The starting design is a nanobody that sits across a strand region and a neighboring helix of its target, a tRNA methyltransferase.

Target sequence: MQSIDLRGVTCPTNFVMAKLKLEDIEVGTTVEFLLDDGEPVKNVPRSLKDEGHKLLGLQERDGYYVLTLEKGAE

Starting nanobody: DVQLVESGGGLVQAGGSLRLSCAASGFTLDDSIMYWGRQAPGKGREWVSGINWDSDAKAYASSVKGRFTISRDNAKNTLYLQMNNLKPEDTALYYCAKFDLDDSANLYWGQGTQVTVSS

Predicted complex (target, then binder):
Amino acid sequence: MQSIDLRGVTCPTNFVMAKLKLEDIEVGTTVEFLLDDGEPVKNVPRSLKDEGHKLLGLQERDGYYVLTLEKGAE
Amino acid sequence: DVQLVESGGGLVQAGGSLRLSCAASGFTLDDSIMYWGRQAPGKGREWVSGINWDSDAKAYASSVKGRFTISRDNAKNTLYLQMNNLKPEDTALYYCAKFDLDDSANLYWGQGTQVTVSS
Repeated sequence: MQSIDLRGVTCPTNFVMAKLKLEDIEVGTTVEFLLDDGEPVKNVPRSLKDEGHKLLGLQERDGYYVLTLEKGAE
Repeated sequence: DVQLVESGGGLVQAGGSLRLSCAASGFTLDDSIMYWGRQAPGKGREWVSGINWDSDAKAYASSVKGRFTISRDNAKNTLYLQMNNLKPEDTALYYCAKFDLDDSANLYWGQGTQVTVSS
């Protein structure tokens, strides 16, 4: 499973980075994003859902989150 | 009130099967992420499997792929995990989880149901 680390990046730049990384990923592929607590975990998952991706999980870790999703078709 | 109640755990021999249920209430499925996780003694929490309620997209941790099957019944607000060919390393507290995709961004877990796999 590919893991993309967005910690240390504020909104909206982290969402733009997520979009760009997903452009190179085949539809139906499961990926993980590492997100900071606060605005990133509140906003990035919803924004990615709005882009058509299929959200599958959000695991809390020590001081950050792991969002699991499947690359969706537009 | 969001409530998540897991059931179906127990003691089972290696190679056996269990079906876990998570009865959910107090929320709208379309505005959340729901999934199964587990926590073995002395270890961190591990994502096990998730299912997208809109499209039946599913994914599994590599350690359980081919052995576990996630499903749900939207009419009953219930999430299921069929666990086949269980191994001692599957021993853990299994919990279902829900994350709100609204401004609250709340994360909820049930109390969990214990699964113990003996050799």

Every structure and outcome here is computed, and none comes from measurement. Residues are numbered sequentially along each chain, without an antibody scheme.

The binder's I33 and Y35, in CDR1, lie on the target strand from L55 to L58, and both Y35 and framework W47 hydrogen-bond to its backbone. CDR2 rests against target K54 and T30. CDR3 reaches the helix, where binder F99, L101 and A105 meet target V41, P45 and K42 respectively, and binder D103 forms a salt bridge with target R46. Each step makes swaps in the incumbent, the best binder so far.

## Step 1: I33V/A105P

Binder I33 covers target L55, L56 and G57, while A105 touches target K42. True or false: I33V/A105P should outperform the starting design?

False: they are predicted to tie, so the incumbent stays. The shorter valine loses target G57, and proline adds target V41. Elsewhere a salt bridge to target K49 appears as the one to R46 goes, so gains and losses may cancel.

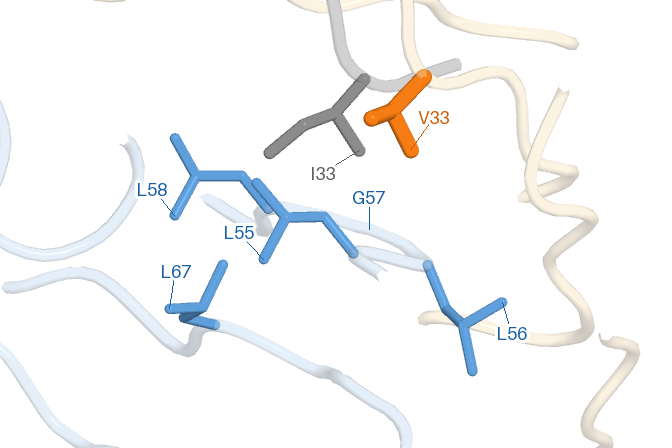
I33V beside target L55, L56 and G57, with the old side chain gray, the new one orange and target residues blue. Only one of the repeated predictions is pictured each time, with dashes for its possible hydrogen bonds; the text follows the consensus of the predictions, so the two can differ.

## Step 2: I33Y/W53Y/L101D

Binder I33 lies on the strand, W53 has no stable partner, and L101 meets target P45, K49 and L55. Does I33Y/W53Y/L101D help, hurt or do neither?

It hurts predicted binding badly, and the variant cannot be placed reliably. A charge on a greasy patch, or crowding by tyrosine at 33, could be responsible.

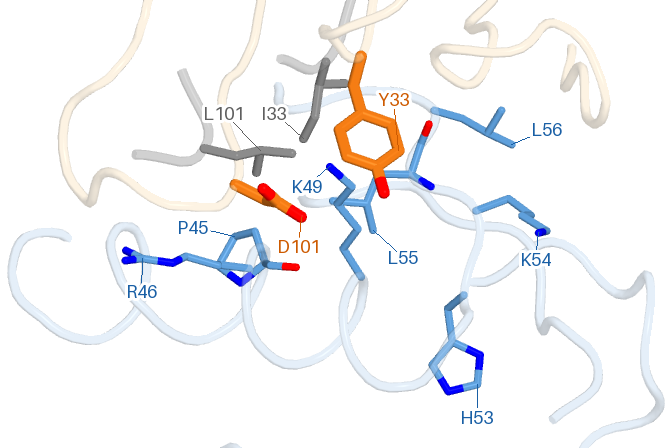
I33Y and L101D laid onto the incumbent's pose, near target P45, K49, L55 and L56.

## Step 3: F99W/A105P/L107I

Binder F99 touches target V41 and L58, A105 meets target K42, and L107 grazes target L58, E60 and Y65. A colleague expects F99W/A105P/L107I to bind more poorly. Do you agree?

The prediction is stronger binding, and this becomes the incumbent. Tryptophan spans target P45, L55, G57, L58 and L67, proline meets V41 and Y65, and isoleucine settles on L58. Binder D102 takes over the bridge to target R46. The larger ring plausibly fills the space between helix and strand, though no swap is tested alone.

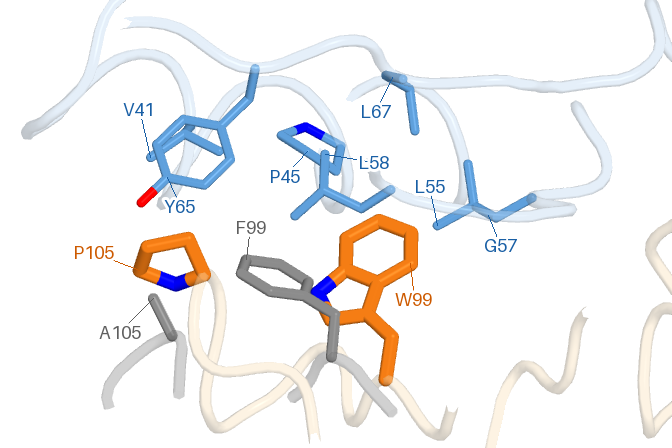
F99W and A105P among target V41, P45, L55, L58, Y65 and L67.

## Step 4: I33W/W99E

Binder I33 touches target L55 and L56, and W99 lies between helix and strand. Which should bind more strongly, I33W/W99E or the incumbent?

The incumbent, by a wide predicted margin; the variant finds no convincing placement. Burying glutamate in place of an aromatic ring is probably costly, and tryptophan may not fit at 33.

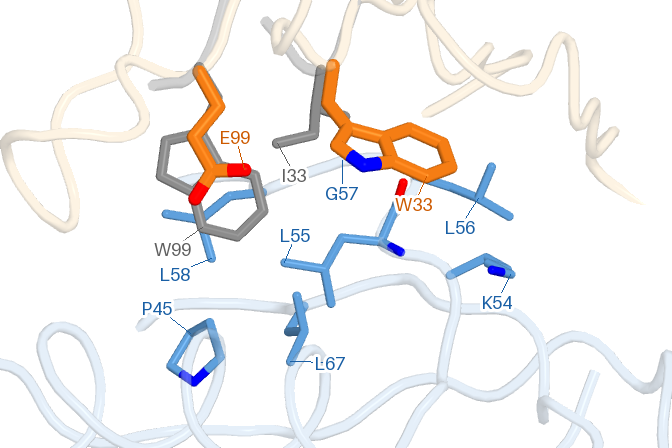
W99E and I33W laid onto the incumbent's pose, near target P45, L55, L56 and L58.

## Step 5: S55I/D102N/S104P

Binder S55 touches target K54, D102 pairs with target R46, and S104 hydrogen-bonds to the backbone of target V41. True or false: S55I/D102N/S104P should beat the incumbent?

False: it is predicted to underperform. Isoleucine loses steady contact, asparagine only brushes target R46, and proline rests on target K42. Losing a salt bridge and a hydrogen bond may outweigh the gains elsewhere.

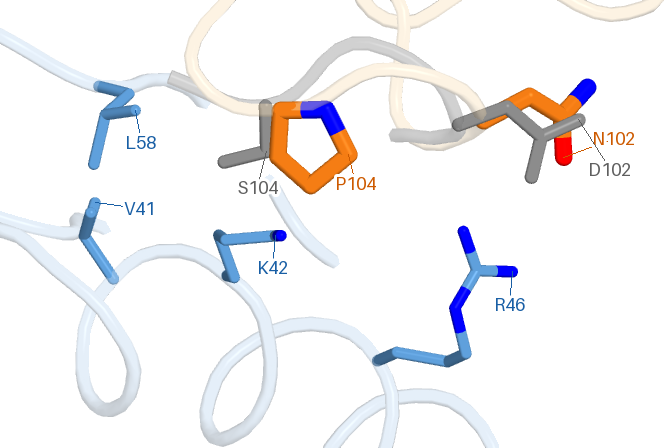
S104P and D102N near target V41, K42 and R46.

## Step 6: N52L/L101F/I107L

Binder N52 touches target K54 and bonds to the L55 backbone. Binder L101 meets target P45, R46, K49 and L55, and I107 meets target L58. Is N52L/L101F/I107L helpful, harmful or neutral?

Harmful, by prediction. Leucine at 52 cannot make the side-chain hydrogen bond, and phenylalanine loses target P45. Either could matter, whereas position 107 keeps its contact.

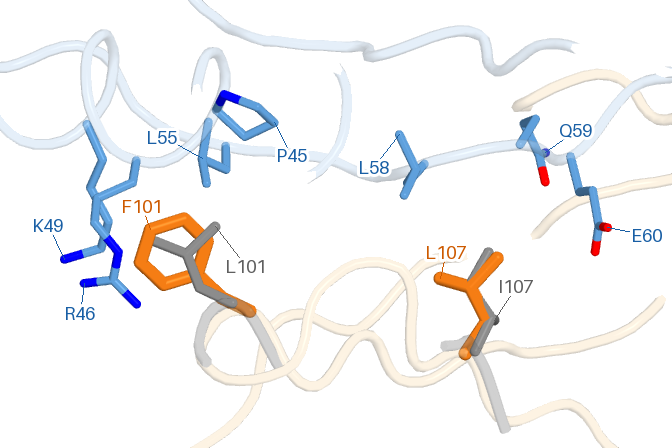
L101F and I107L with target P45, R46, K49, L55 and L58.

## Step 7: G50K/A57V/D102F

Binder G50 grazes target L56, A57 touches target K54, and D102 pairs with target R46. Would G50K/A57V/D102F bind more poorly, as a colleague suspects?

Yes, far more poorly in the model, with no dependable pose. Lysine may lack room where glycine sits, and phenylalanine cannot form the salt bridge.

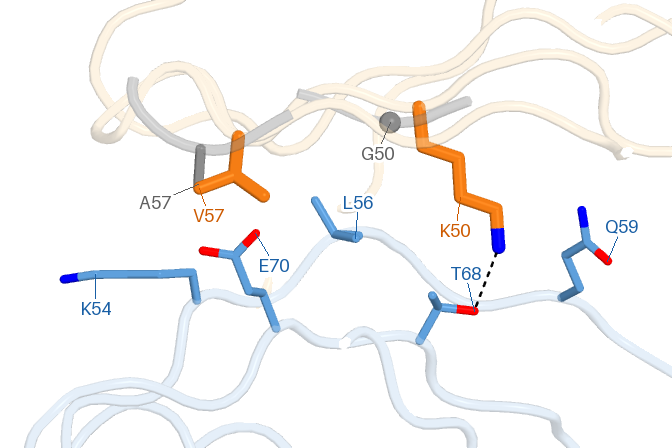
A57V and G50K near target K54, L56, Q59 and E70.

## Step 8: I51Y/P105N

Binder I51 skims target L56, while P105 rests on target V41 and Y65. How would you rank I51Y/P105N against the incumbent?

They look equivalent in the prediction, so neither swap is kept. Tyrosine stays peripheral. Asparagine bonds to the backbone of target V41 as binder S104 stops doing so, perhaps an even trade.

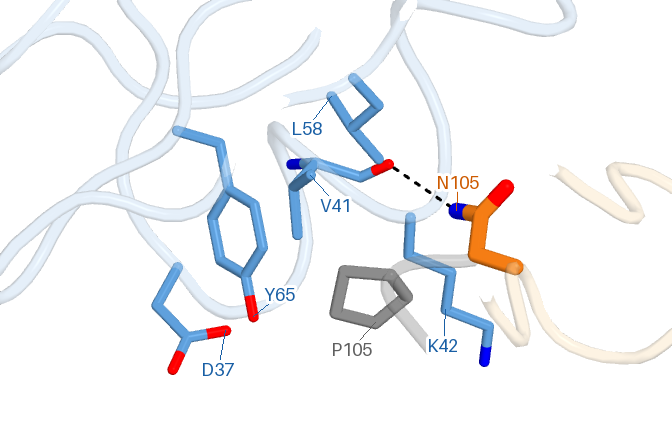
P105N beside target V41, K42 and Y65.

## Step 9: Y35D/A57G

Binder Y35 covers target G57 and bonds to the L58 backbone, while binder A57 touches target K54. True or false: Y35D/A57G should come out ahead?

False: predicted binding weakens. Both smaller residues scarcely reach the target, and binder W47 and N52 also lose their hydrogen bonds to the strand. The tyrosine may help seat this whole edge.

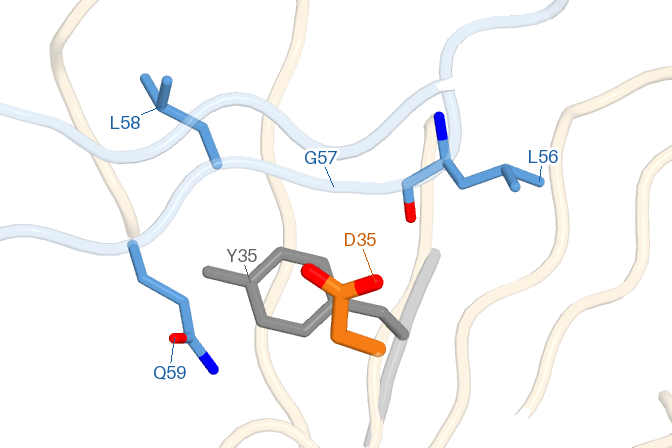
Y35D against target L56, G57, L58 and Q59.

## Step 10: L101V/S104G

Binder L101 meets target P45, R46, K49 and L55, and S104 bonds to target V41. Does L101V/S104G help, hurt or change little?

It is computed to be neutral, and the incumbent stands. Valine keeps all of leucine's partners. Glycine gives up the hydrogen bond, which suggests that this bond is dispensable here.

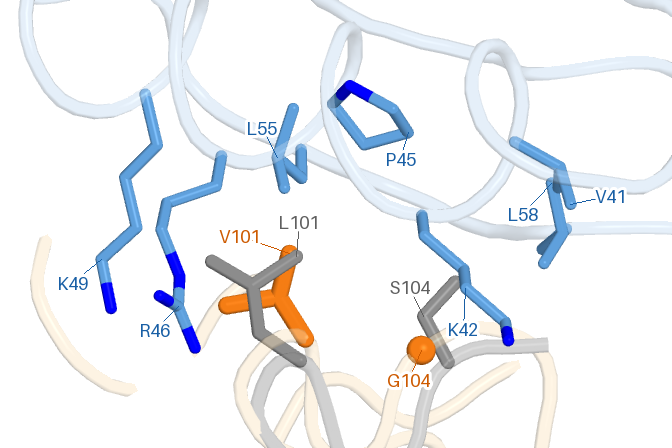
L101V and S104G near target V41, P45, R46, K49 and L55.

## Step 11: D54E/P105A/I107L

Binder D54 has no regular partner, P105 touches target V41 and Y65, and I107 touches target L58. A colleague thinks D54E/P105A/I107L weakens binding. Does it?

No, predicted binding is comparable, and the incumbent remains. The longer glutamate forms a salt bridge with target K49, possibly offsetting the packing that alanine loses. Leucine still meets target L58.

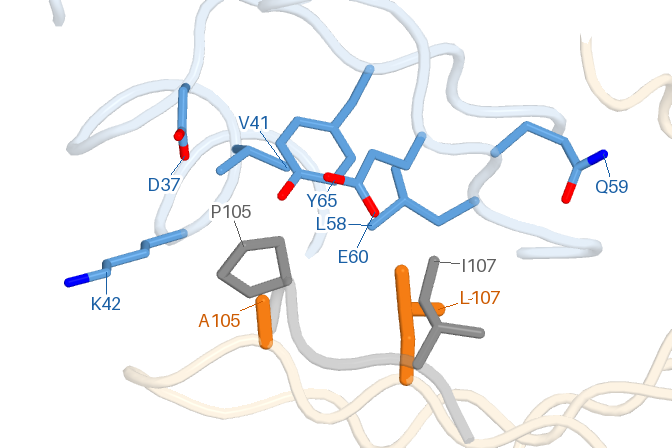
P105A and I107L near target V41, L58 and Y65.

## Step 12: W53E/L101V

Binder W53 makes no lasting contact, while L101 lies against target P45, R46, K49 and L55. Which binds more strongly, W53E/L101V or the incumbent?

The variant is predicted to be far stronger and becomes the incumbent. Glutamate pairs with target K49, which valine no longer touches, and binder D56 pairs with target K54 as binder N52 loses its hold. Since L101V ties when combined with S104G, the new acid is the likelier cause, although the swaps may cooperate.

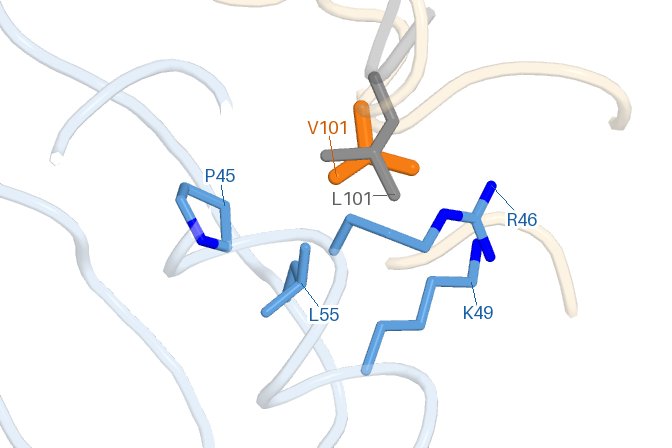
L101V beside target P45, R46, K49 and L55.

## Step 13: Y35V/N52G/S104Y

Binder Y35 now hydrogen-bonds to target L58 and Q59, N52 skims the strand, and S104 bonds to target V41. True or false: Y35V/N52G/S104Y should outperform the new incumbent?

False: it falls far behind in the prediction. The new tyrosine engages target D37, V41 and K42, but valine hardly reaches the strand. Binder W47 and D56 lose their bonds to target L56 and K54. As in step 9, removing Y35 may unseat the edge.

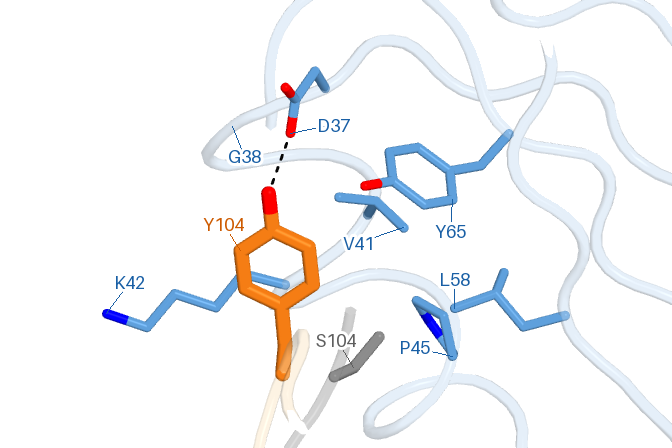
S104Y near target D37, V41 and K42.

## Step 14: I33P/S104G/N106L

Binder I33 touches target L55 and L56, S104 bonds to target V41, and N106 has no steady partner. How do you rate I33P/S104G/N106L?

It hurts modelled binding. Proline keeps only target L55, glycine loses the hydrogen bond, and leucine finds no partner. CDR3 also loses its bridge to target R46 and some packing on P45 and K42, so altered loop shapes may be the cause.

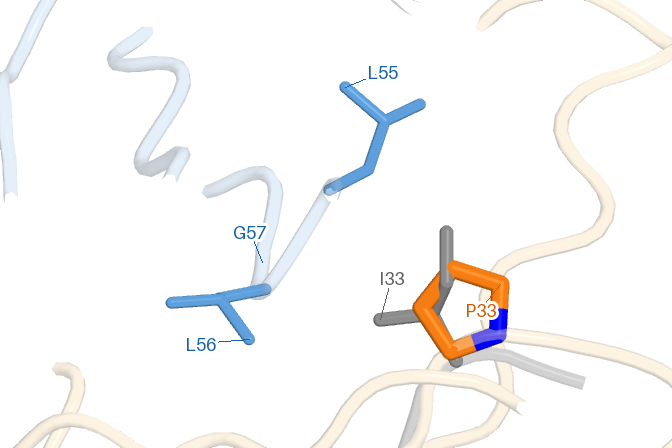
I33P beside target L55, L56 and G57.

## Step 15: G50F/A59I/D102E

Binder G50 lies near target L56, A59 touches target T30, and D102 pairs with target R46. Would you side with a colleague who expects G50F/A59I/D102E to bind more poorly?

The prediction does, by a large margin. Glutamate keeps the bridge and both hydrophobic swaps add contacts, yet binder Y35 loses target G57, and W47 loses target T68 and its bond to L56. The added bulk probably displaces these aromatic neighbors.

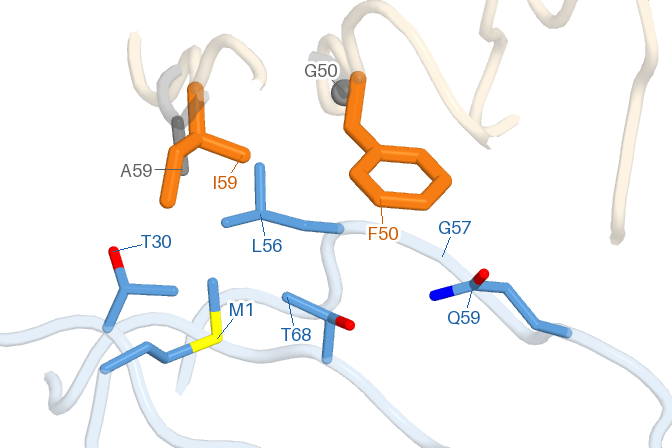
G50F and A59I near target T30, L56, G57, Q59 and T68.

## Step 16: N52V/V101W

Binder N52 only brushes the strand, and V101 fits against target P45, R46 and L55. Which ranks higher, N52V/V101W or the incumbent?

The incumbent is predicted to bind far more strongly. Tryptophan trades target P45 for K49. The new valine touches target K54, while binder D56 loses its bridge there. An oversized residue at 101 may shift the binder, though the swap at 52 could contribute.

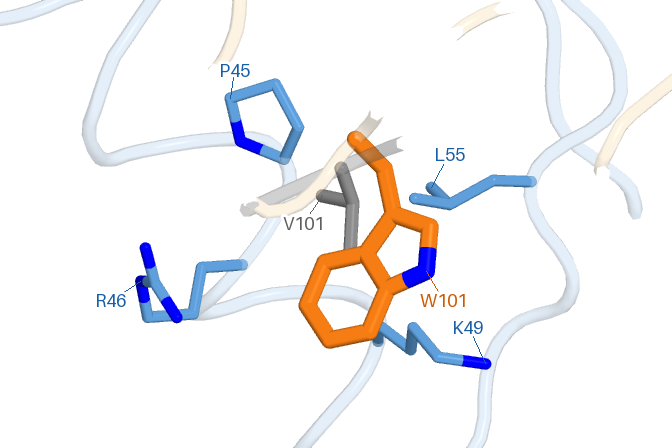
V101W with target P45, R46, K49 and L55.

## Step 17: N52G/E53D/V101I

Binder N52 grazes the strand, E53 pairs with target K49, and V101 touches target P45, R46 and L55. True or false: N52G/E53D/V101I should do better?

False: it is computed to do worse. Glycine stays marginal and aspartate keeps the bridge, but isoleucine exchanges target P45 for K49, and binder D56 loses its bridge to target K54. Side-chain length seems to matter here even when charge is preserved.

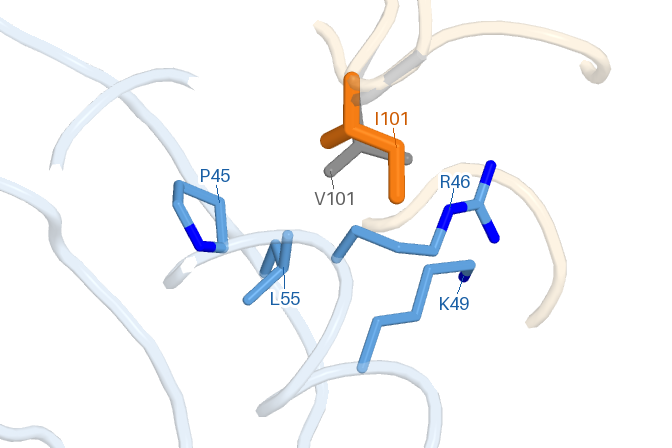
V101I against target P45, R46, K49 and L55.

## Step 18: E53Y/A57P

Binder E53 pairs with target K49, and A57 rests on target K54 and E70. Does E53Y/A57P help, hurt or leave things level?

It hurts greatly in the prediction. Tyrosine merely brushes target K49, and proline keeps K54 but loses E70. Binder D56's salt bridge also goes, so losing the pairings with both lysines is a likely explanation.

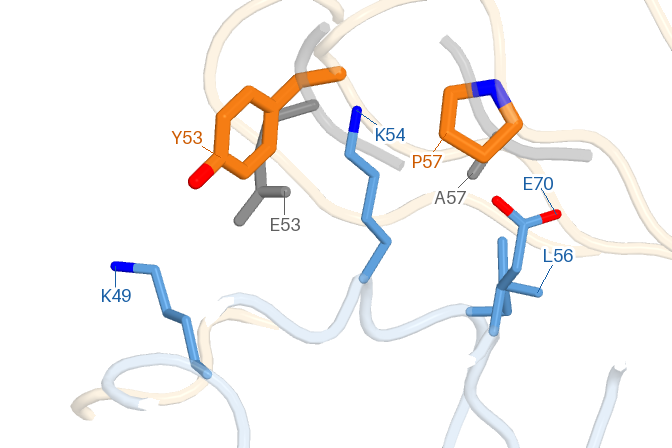
A57P and E53Y near target K49, K54 and E70.

## What this target wants

The best design comes from step 12. It carries W53E/F99W/L101V/A105P/L107I and is predicted to bind far better than the start, with moderate confidence in the modelled interface.

Final nanobody: DVQLVESGGGLVQAGGSLRLSCAASGFTLDDSIMYWGRQAPGKGREWVSGINEDSDAKAYASSVKGRFTISRDNAKNTLYLQMNNLKPEDTALYYCAKWDVDDSPNIYWGQGTQVTVSS

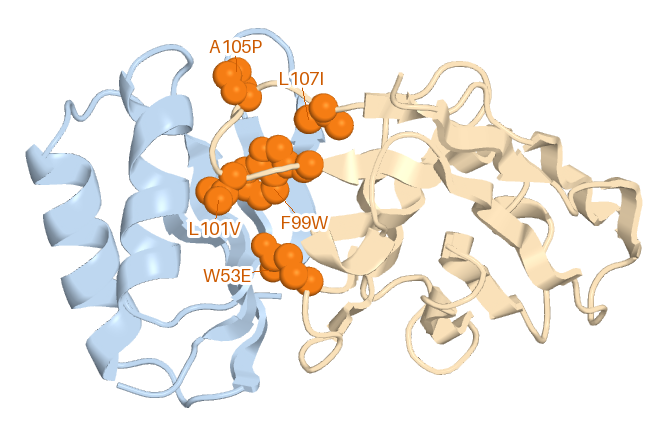
The final complex, with the target pale blue, the binder pale orange and side chains that differ from the start as orange spheres.

The predictions favor a hydrophobic center edged with acids, although swaps made in groups leave individual roles uncertain. In the center, they favor binder W99 between target P45, L55, L58 and L67, and a compact aliphatic residue at 101 that stays on target P45. Along the target strand, they favor aliphatic packing from binder position 33 and hydrogen bonds from binder Y35 and W47 to the backbone.

At the rim, binder E53, D56 and D102 complement target K49, K54 and R46 respectively. Binder positions 104, 105 and 107 appear more tolerant.

The predictions disfavor variants that put acids at binder positions 99 or 101, large side chains at 33, 50 or 101, or small ones at 35, and those that remove the acids at 53 or 102. Extra contacts seem to offer little when they cost the strand hydrogen bonds or the surrounding salt bridges.